The starting design was a 64-residue, three-helix minibinder modelled against DNA-binding protein HU-beta from Betaproteobacteria.

Target sequence: MNKGEFVEALADRLDVSRAQADRALSAVLDIIAEQLAEGGKVAFTGFGSFEVSERAARTGRNPQTGATIEIAASSVPKFTAGATLKAAVNK

Starting design: SEGLKEALKEFLEEMEEFNRKVDNGEEDDPETTMITKIRRLLEFLFRHGISSPEEALALLEAES

Predicted structure:
Amino acid sequence: MNKGEFVEALADRLDVSRAQADRALSAVLDIIAEQLAEGGKVAFTGFGSFEVSERAARTGRNPQTGATIEIAASSVPKFTAGATLKAAVNK
Amino acid sequence: SEGLKEALKEFLEEMEEFNRKVDNGEEDDPETTMITKIRRLLEFLFRHGISSPEEALALLEAES
């Protein structure tokens, strides 16, 4: 399903215009992206969280060439699974 | 439903692999990839009338 097909289905389920459904999806994604950019956390109880993890500067190796490289300090997104999600999918 | 359980299991496996790739520096654009995976999850949930990940878990618990 492409974005257009999804937005139309969402609008139908919510009984709103397609434009309203598109804005709602975009707003949700924008809020999540903004929280991650600010180093924040988006948590869904029991399900897990999307958060930013800080990586210290370090020396690594390019797996393609084997060359030693400098890896700058960075902020990277991570997902941490909640215990309820893990239990639900493994039962 | 079994479809919901399998979709959440697949999501969890994809995110574990994503975390591994990010930790190893193998993910070219981790922020965009994360948002794309979140988008796909939300699209699946909304298509099935589920408004949040917490609601998805509650539905699975009710079905057990």

Nothing was measured in a lab; every structure and outcome was computed.

The binder lay across a largely hydrophobic surface. Its first helix ran from target Val89 and Leu85, past Phe47, Phe50 and Phe79, to the strand carrying Pro77. Its second helix met the same strand and continued over target Ile32 and Leu29 toward Phe6. Its third covered the target's Phe44 to Phe47 stretch. Each candidate was made from, and compared with, the best binder so far, called the parent sequence.

## Candidate 1

The variant with Phe46 to Leu, His48 to Glu and Glu54 to Leu was predicted to bind less strongly. Binder Phe46 had rested on target Phe6 and Leu10, Glu54 had hydrogen-bonded to the backbone of target Thr45, and His48 had no steady partner. A leucine side chain cannot make that bond, a possible cost, but no reliable pose emerged to show it.

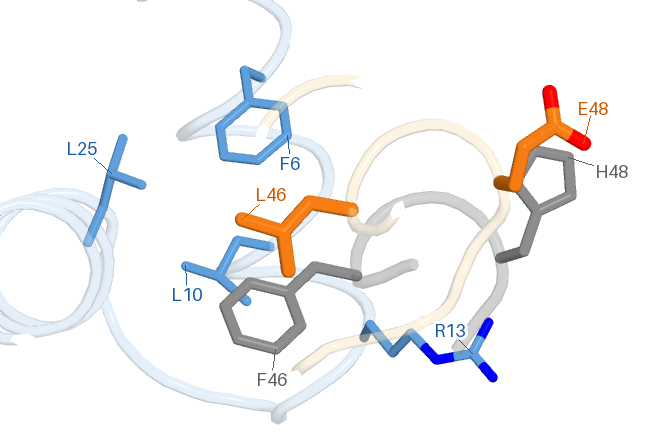
Phe46 to Leu and His48 to Glu near target Phe6, Leu10, Arg13 and Leu25, with old side chains gray, new ones orange and target residues blue. These views use one predicted model apiece and draw its polar contacts as dashes; only those that persist from model to model count as bonds in the text.

## Candidate 2

The computed effect of Pro30 to Gly, Arg39 to Thr and Arg47 to Asp on binding was detrimental. Binder Pro30 had touched target Pro77, Arg39 target Lys3 and Leu29, and Arg47 target Met1. The variant could not be placed with confidence. All three replacements were smaller, so lost packing was plausible, as was an effect of the more negative charge.

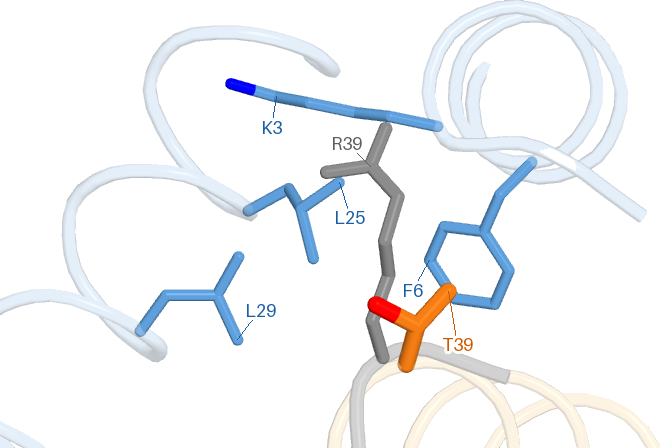
Arg39 to Thr beside target Lys3, Phe6, Leu25 and Leu29.

## Candidate 3

According to the prediction, Asn19 to Trp with Asn24 to Gln made the binder worse at holding the target. Binder Asn19 had lain against target Lys78 and hydrogen-bonded to the Phe79 backbone, while Asn24 only grazed target Arg58. A small amide suits an exposed strand backbone, and a bulky indole may not, though the new pose was too uncertain to tell.

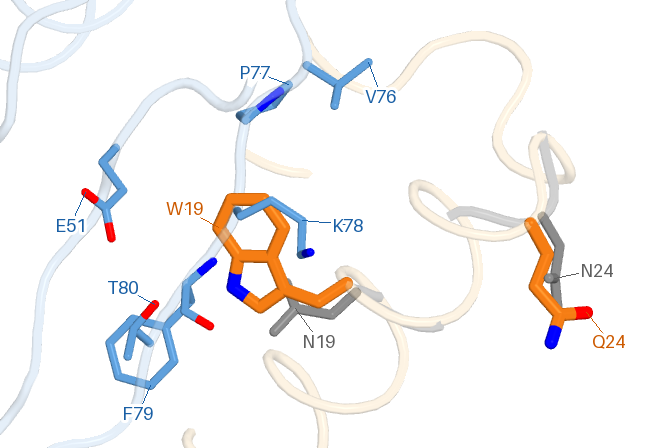
Asn19 to Trp and Asn24 to Gln, laid onto the parent pose near target Glu51 and Val76 to Thr80.

## Candidate 4

The variant with Phe11 to Leu, Arg39 to Lys and Leu60 to Tyr was expected to lose affinity. Binder Phe11 had sat among target Phe47, Phe50 and Phe79, Arg39 had met target Lys3 and Leu29, and Leu60 had brushed target Ala88. No dependable pose resulted. Taking a ring out of that aromatic cluster was a reasonable suspect, but was never tested alone.

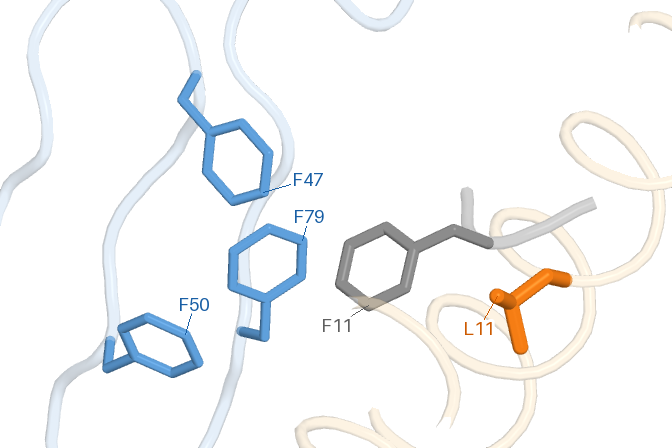
Phe11 to Leu among target Phe47, Phe50 and Phe79.

## Candidate 5

As modelled, the variant with Leu57 to Val and Ser64 to Gln probably bound more strongly. In the third helix, Val57 kept leucine's contacts with target Gly46, Phe47, Thr84 and Leu85. At the binder's end, the longer Gln64 just reached target Lys91, where serine had held nothing steadily. Binder Leu8 lost target Phe47. These small shifts did not clearly explain the gain. Both edits entered the parent sequence.

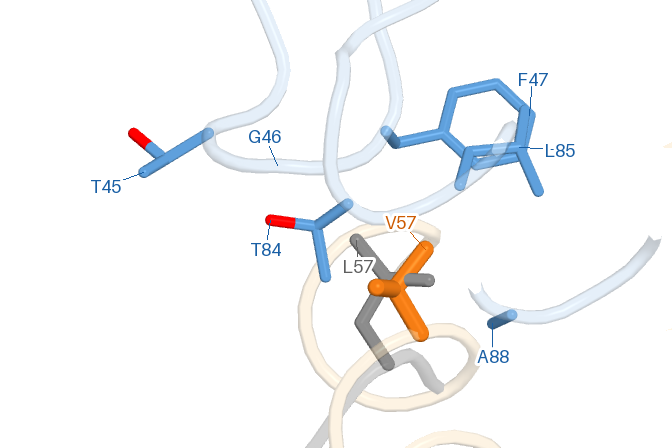
Leu57 to Val beside target Gly46, Phe47, Thr84 and Leu85.

## Candidate 6

The predicted effect of Val22 to Thr, Ile35 to Leu and Phe46 to Arg was favorable. Binder position 22 exchanged packing against target Val76 for a hydrogen bond from its own backbone to target Arg55. Leu35 stayed on target Ile32 and Ala33. Arg46 settled on target Ala21 in place of Phe6 and Leu10, while binder Glu43 and Arg47 let go of target Phe6 and Met1.

The end of the second helix had thus changed partners, perhaps because arginine suited the polar surroundings of target Ala21. No edit could be credited alone, and all three were carried forward.

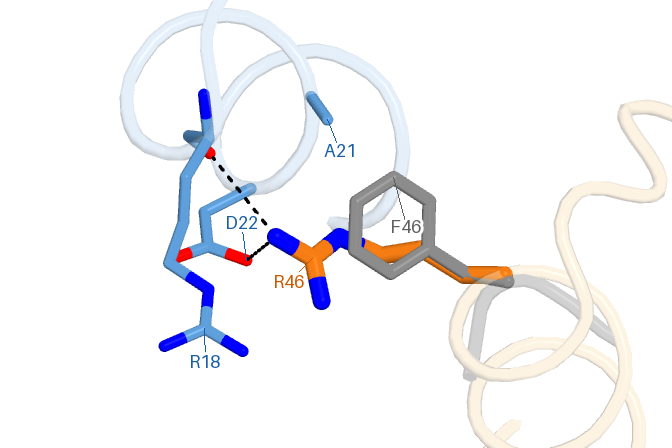
Phe46 to Arg near target Arg18, Ala21 and Asp22, with the old binder laid onto the new pose.

## Candidate 7

Pro53 to Ile made the binder far worse at holding the target, according to the prediction. At the start of the third helix, Pro53 had nestled against target Phe44 and Phe47; with isoleucine, no convincing complex formed. Proline both starts helices well and fits closely against aromatic rings, and a branched side chain may have done neither.

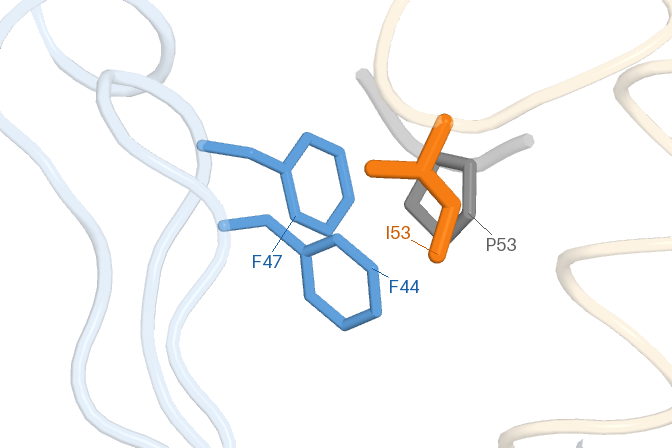
Pro53 to Ile beside target Phe44 and Phe47.

## Candidate 8

The Glu43 to Leu variant was expected to keep about the affinity of the parent sequence. In the second helix, Glu43 had skimmed target Leu25, and leucine packed properly against it. The better hydrophobic match brought no evident benefit, suggesting that this contact mattered little. The edit was not kept.

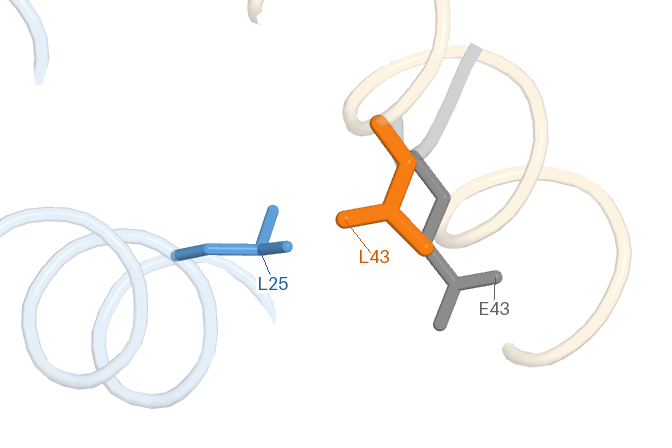
Glu43 to Leu beside target Leu25.

## Candidate 9

The variant with Asn24 to Glu, Glu43 to Tyr and Pro53 to Val was predicted to bind far less strongly. Binder Asn24 had only glancing contacts around target Arg55, as did Glu43 with target Leu25, whereas Pro53 had sat on target Phe44 and Phe47. The new placement was unreliable. The resemblance to candidate 7 pointed to the lost proline, without clearing the other edits.

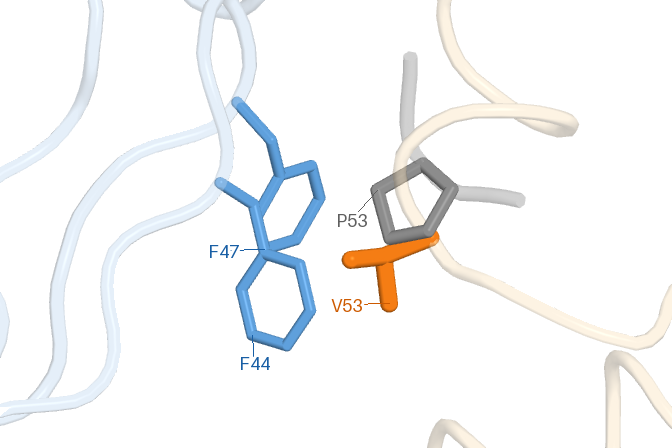
Pro53 to Val beside target Phe44 and Phe47.

## Candidate 10

The computed effect of Pro30 to Thr, Met34 to Thr and Ser52 to Ala was strongly detrimental. Binder Pro30 and Met34 had shared target Pro77, with the methionine also reaching target Phe50, Lys78 and Phe79. Ser52, in a binder loop, had no lasting contact. No trustworthy pose remained, possibly because two short polar residues could not cover this largely nonpolar patch.

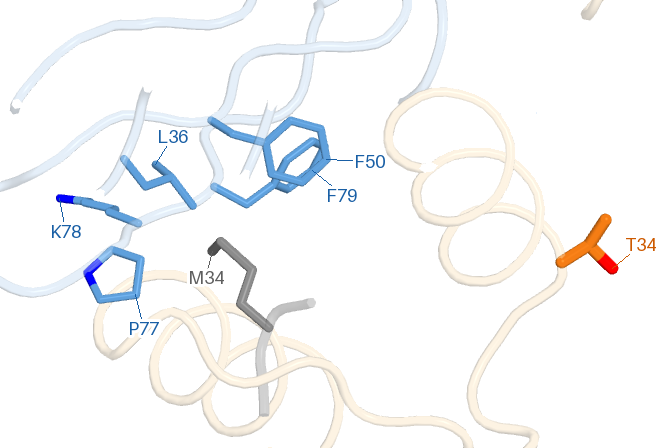
Met34 to Thr, laid onto the parent pose near target Leu36, Phe50 and Pro77 to Phe79.

## Candidate 11

By the prediction, Pro30 to Gly alone left the binder far worse at holding the target. The proline ring had leaned on target Pro77, and without it the binding position was unresolved. Glycine offers no side chain and frees the backbone, so it may have both removed the contact and loosened the start of the second helix.

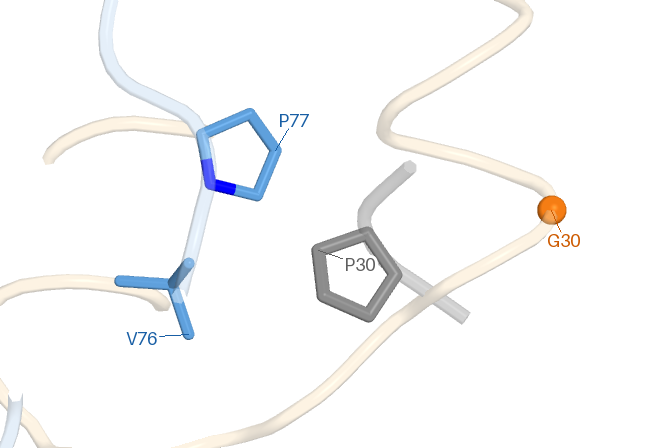
Pro30 to Gly, laid onto the parent pose beside target Val76 and Pro77.

## Candidate 12

The Ile38 to Thr variant was expected to gain a great deal of affinity. Midway along the second helix, Ile38 had contacted target Leu29, Ile32 and Phe50. Threonine kept Leu29 and Phe50 but gave up Ile32, and binder Leu8 regained target Phe47. Threonine is branched like isoleucine but smaller, so it may have let the helices seat more comfortably; the contacts alone did not account for so large a gain. This became the parent sequence.

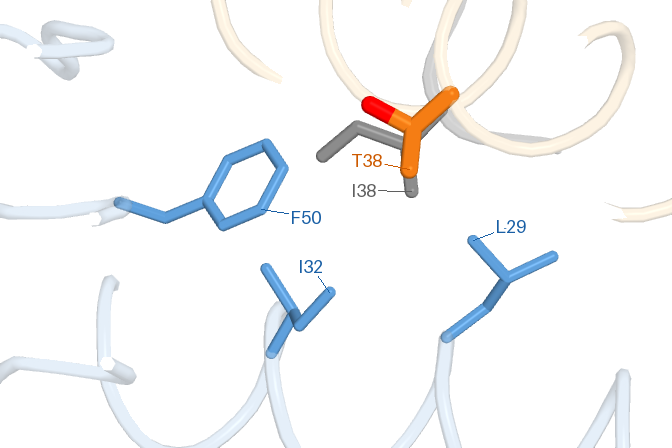
Ile38 to Thr among target Leu29, Ile32 and Phe50.

## Candidate 13

As modelled, the Phe18 to Tyr variant probably bound less strongly. In the first helix, tyrosine kept phenylalanine's packing against target Pro77 and added a hydrogen bond to that residue's backbone. The contacts did not explain the loss, though stripping water from the hydroxyl may have cost more than the bond returned.

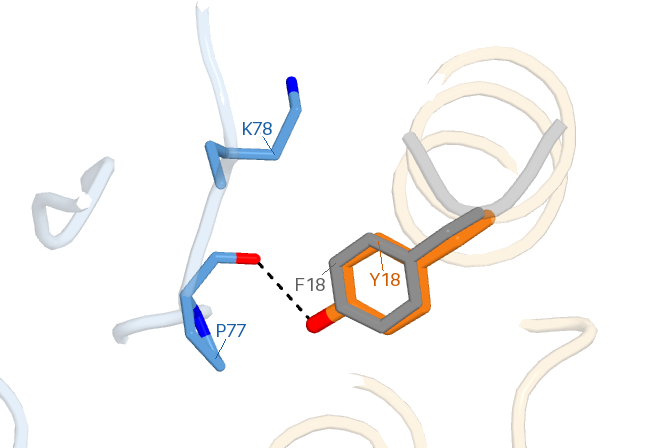
Phe18 to Tyr beside target Pro77 and Lys78.

## Candidate 14

The predicted effect of Met34 to Thr alone was severely detrimental. Binder Met34 had spanned target Phe50, Pro77, Lys78 and Phe79, and the variant found no credible pose. Methionine's long, flexible chain can mold itself between rings that threonine probably could not reach. This edit sufficed for a loss like that of candidate 10.

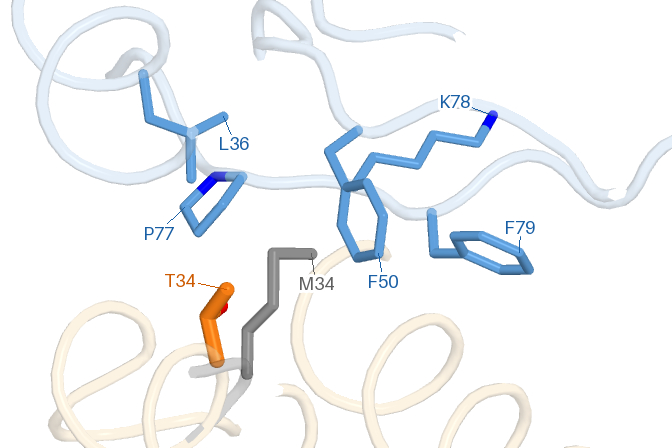
Met34 to Thr, overlaid on the parent pose among target Leu36, Phe50, Pro77, Lys78 and Phe79.

## Candidate 15

According to the prediction, Leu8 to Phe, Thr38 to Ile and Gln64 to Ser made the binder much worse at holding the target. Binder Leu8 had met target Phe47 and Leu85, and Thr38 target Leu29 and Phe50. Gln64 by now lay against target Lys91 and hydrogen-bonded to the Ala88 backbone. The variant's pose was uncertain. Undoing the edit of candidate 12 likely contributed, perhaps with crowding at binder position 8 and lost reach at 64.

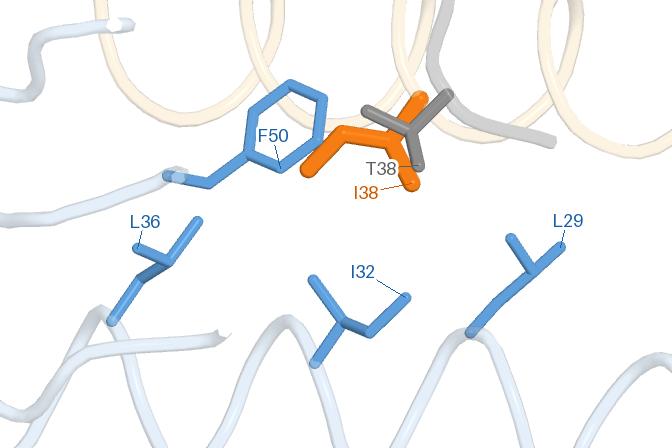
Thr38 to Ile among target Leu29, Ile32, Leu36 and Phe50.

## Candidate 16

The variant with Phe18 to Val, Glu43 to Leu and Arg46 to Lys was expected to lose affinity sharply. Binder Val18 no longer held target Pro77. Arg46 in the parent sequence had packed against target Ala21 and formed a salt bridge with target Asp22, whereas lysine merely grazed Ala21. Leu43, like the glutamate, rested on target Leu25. Elsewhere, binder Phe11 lost target Phe50 and binder Glu31 gained target Leu36.

Since Glu43 to Leu had been neutral in an earlier parent sequence, the lost ring and salt bridge were the likelier causes.

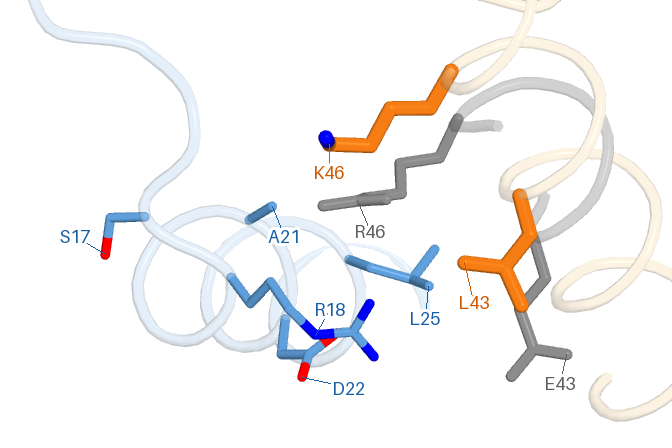
Arg46 to Lys and Glu43 to Leu near target Ala21, Asp22 and Leu25.

## Candidate 17

The variant with Arg46 to Leu and Glu54 to Lys was predicted to bind far less strongly. Leucine could not replace binder Arg46's salt bridge to target Asp22. Lysine reversed the charge where binder Glu54 had lain on target Phe44 and Thr45, hydrogen-bonded to the latter's backbone. Either change could have mattered, and no firm pose was available to distinguish them.

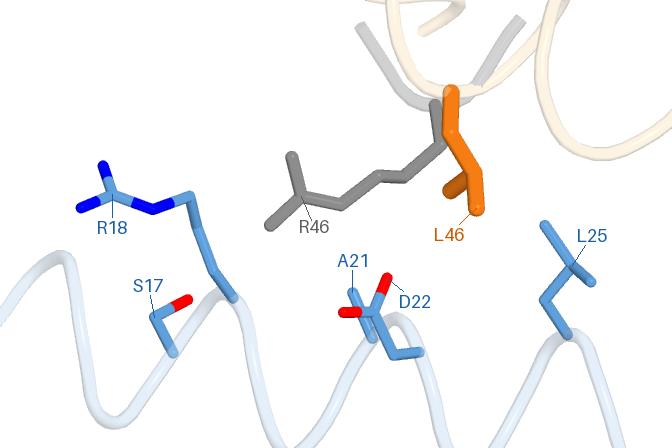
Arg46 to Leu, laid onto the parent pose near target Arg18, Ala21, Asp22 and Leu25.

## The resulting design

The best design overall was candidate 12: SEGLKEALKEFLEEMEEFNRKTDNGEEDDPETTMLTKTRRLLEFLRRHGISSPEEAVALLEAEQ

It carried Val22 to Thr, Ile35 to Leu, Ile38 to Thr, Phe46 to Arg, Leu57 to Val and Ser64 to Gln. Its interface was modelled with confidence, and its predicted binding was far better than the starting design's.

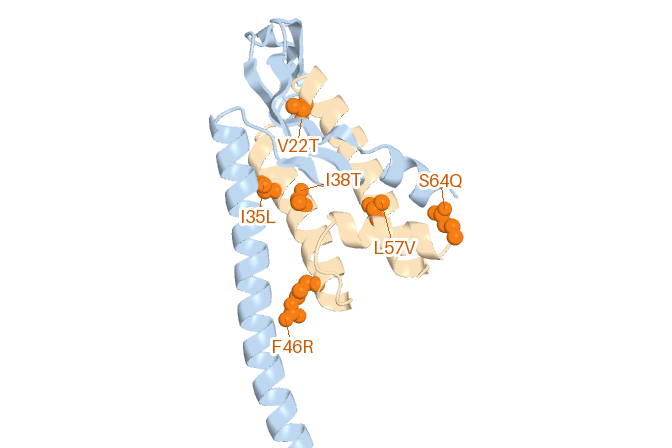
The whole final complex, with the target pale blue, the binder pale orange and side chains that differ from the start as orange spheres.

## What the target wants

The predictions favored close nonpolar cover of target Phe44, Phe47, Phe50, Pro77 and Phe79. Single edits gave the clearest support for binder prolines at 30 and 53, a long, flexible methionine at 34, phenylalanine over tyrosine at 18, and the smaller threonine over isoleucine at 38.

Support for other binder positions came from contacts and combined edits, and was less certain. It favored an aromatic ring at 11, aliphatic residues at 8, 35 and 57, and arginine at 46 facing target Asp22. Binder Asn19, Glu54 and Gln64 supplied polar side chains that hydrogen-bonded to the target's backbone.

The predictions argued against replacing either proline, shortening the side chains around target Pro77, or restoring isoleucine at binder position 38. They also gave no reason to add contacts for their own sake: firmer packing at binder position 43 made no evident difference, and an extra hydrogen bond at 18 came with weaker predicted binding.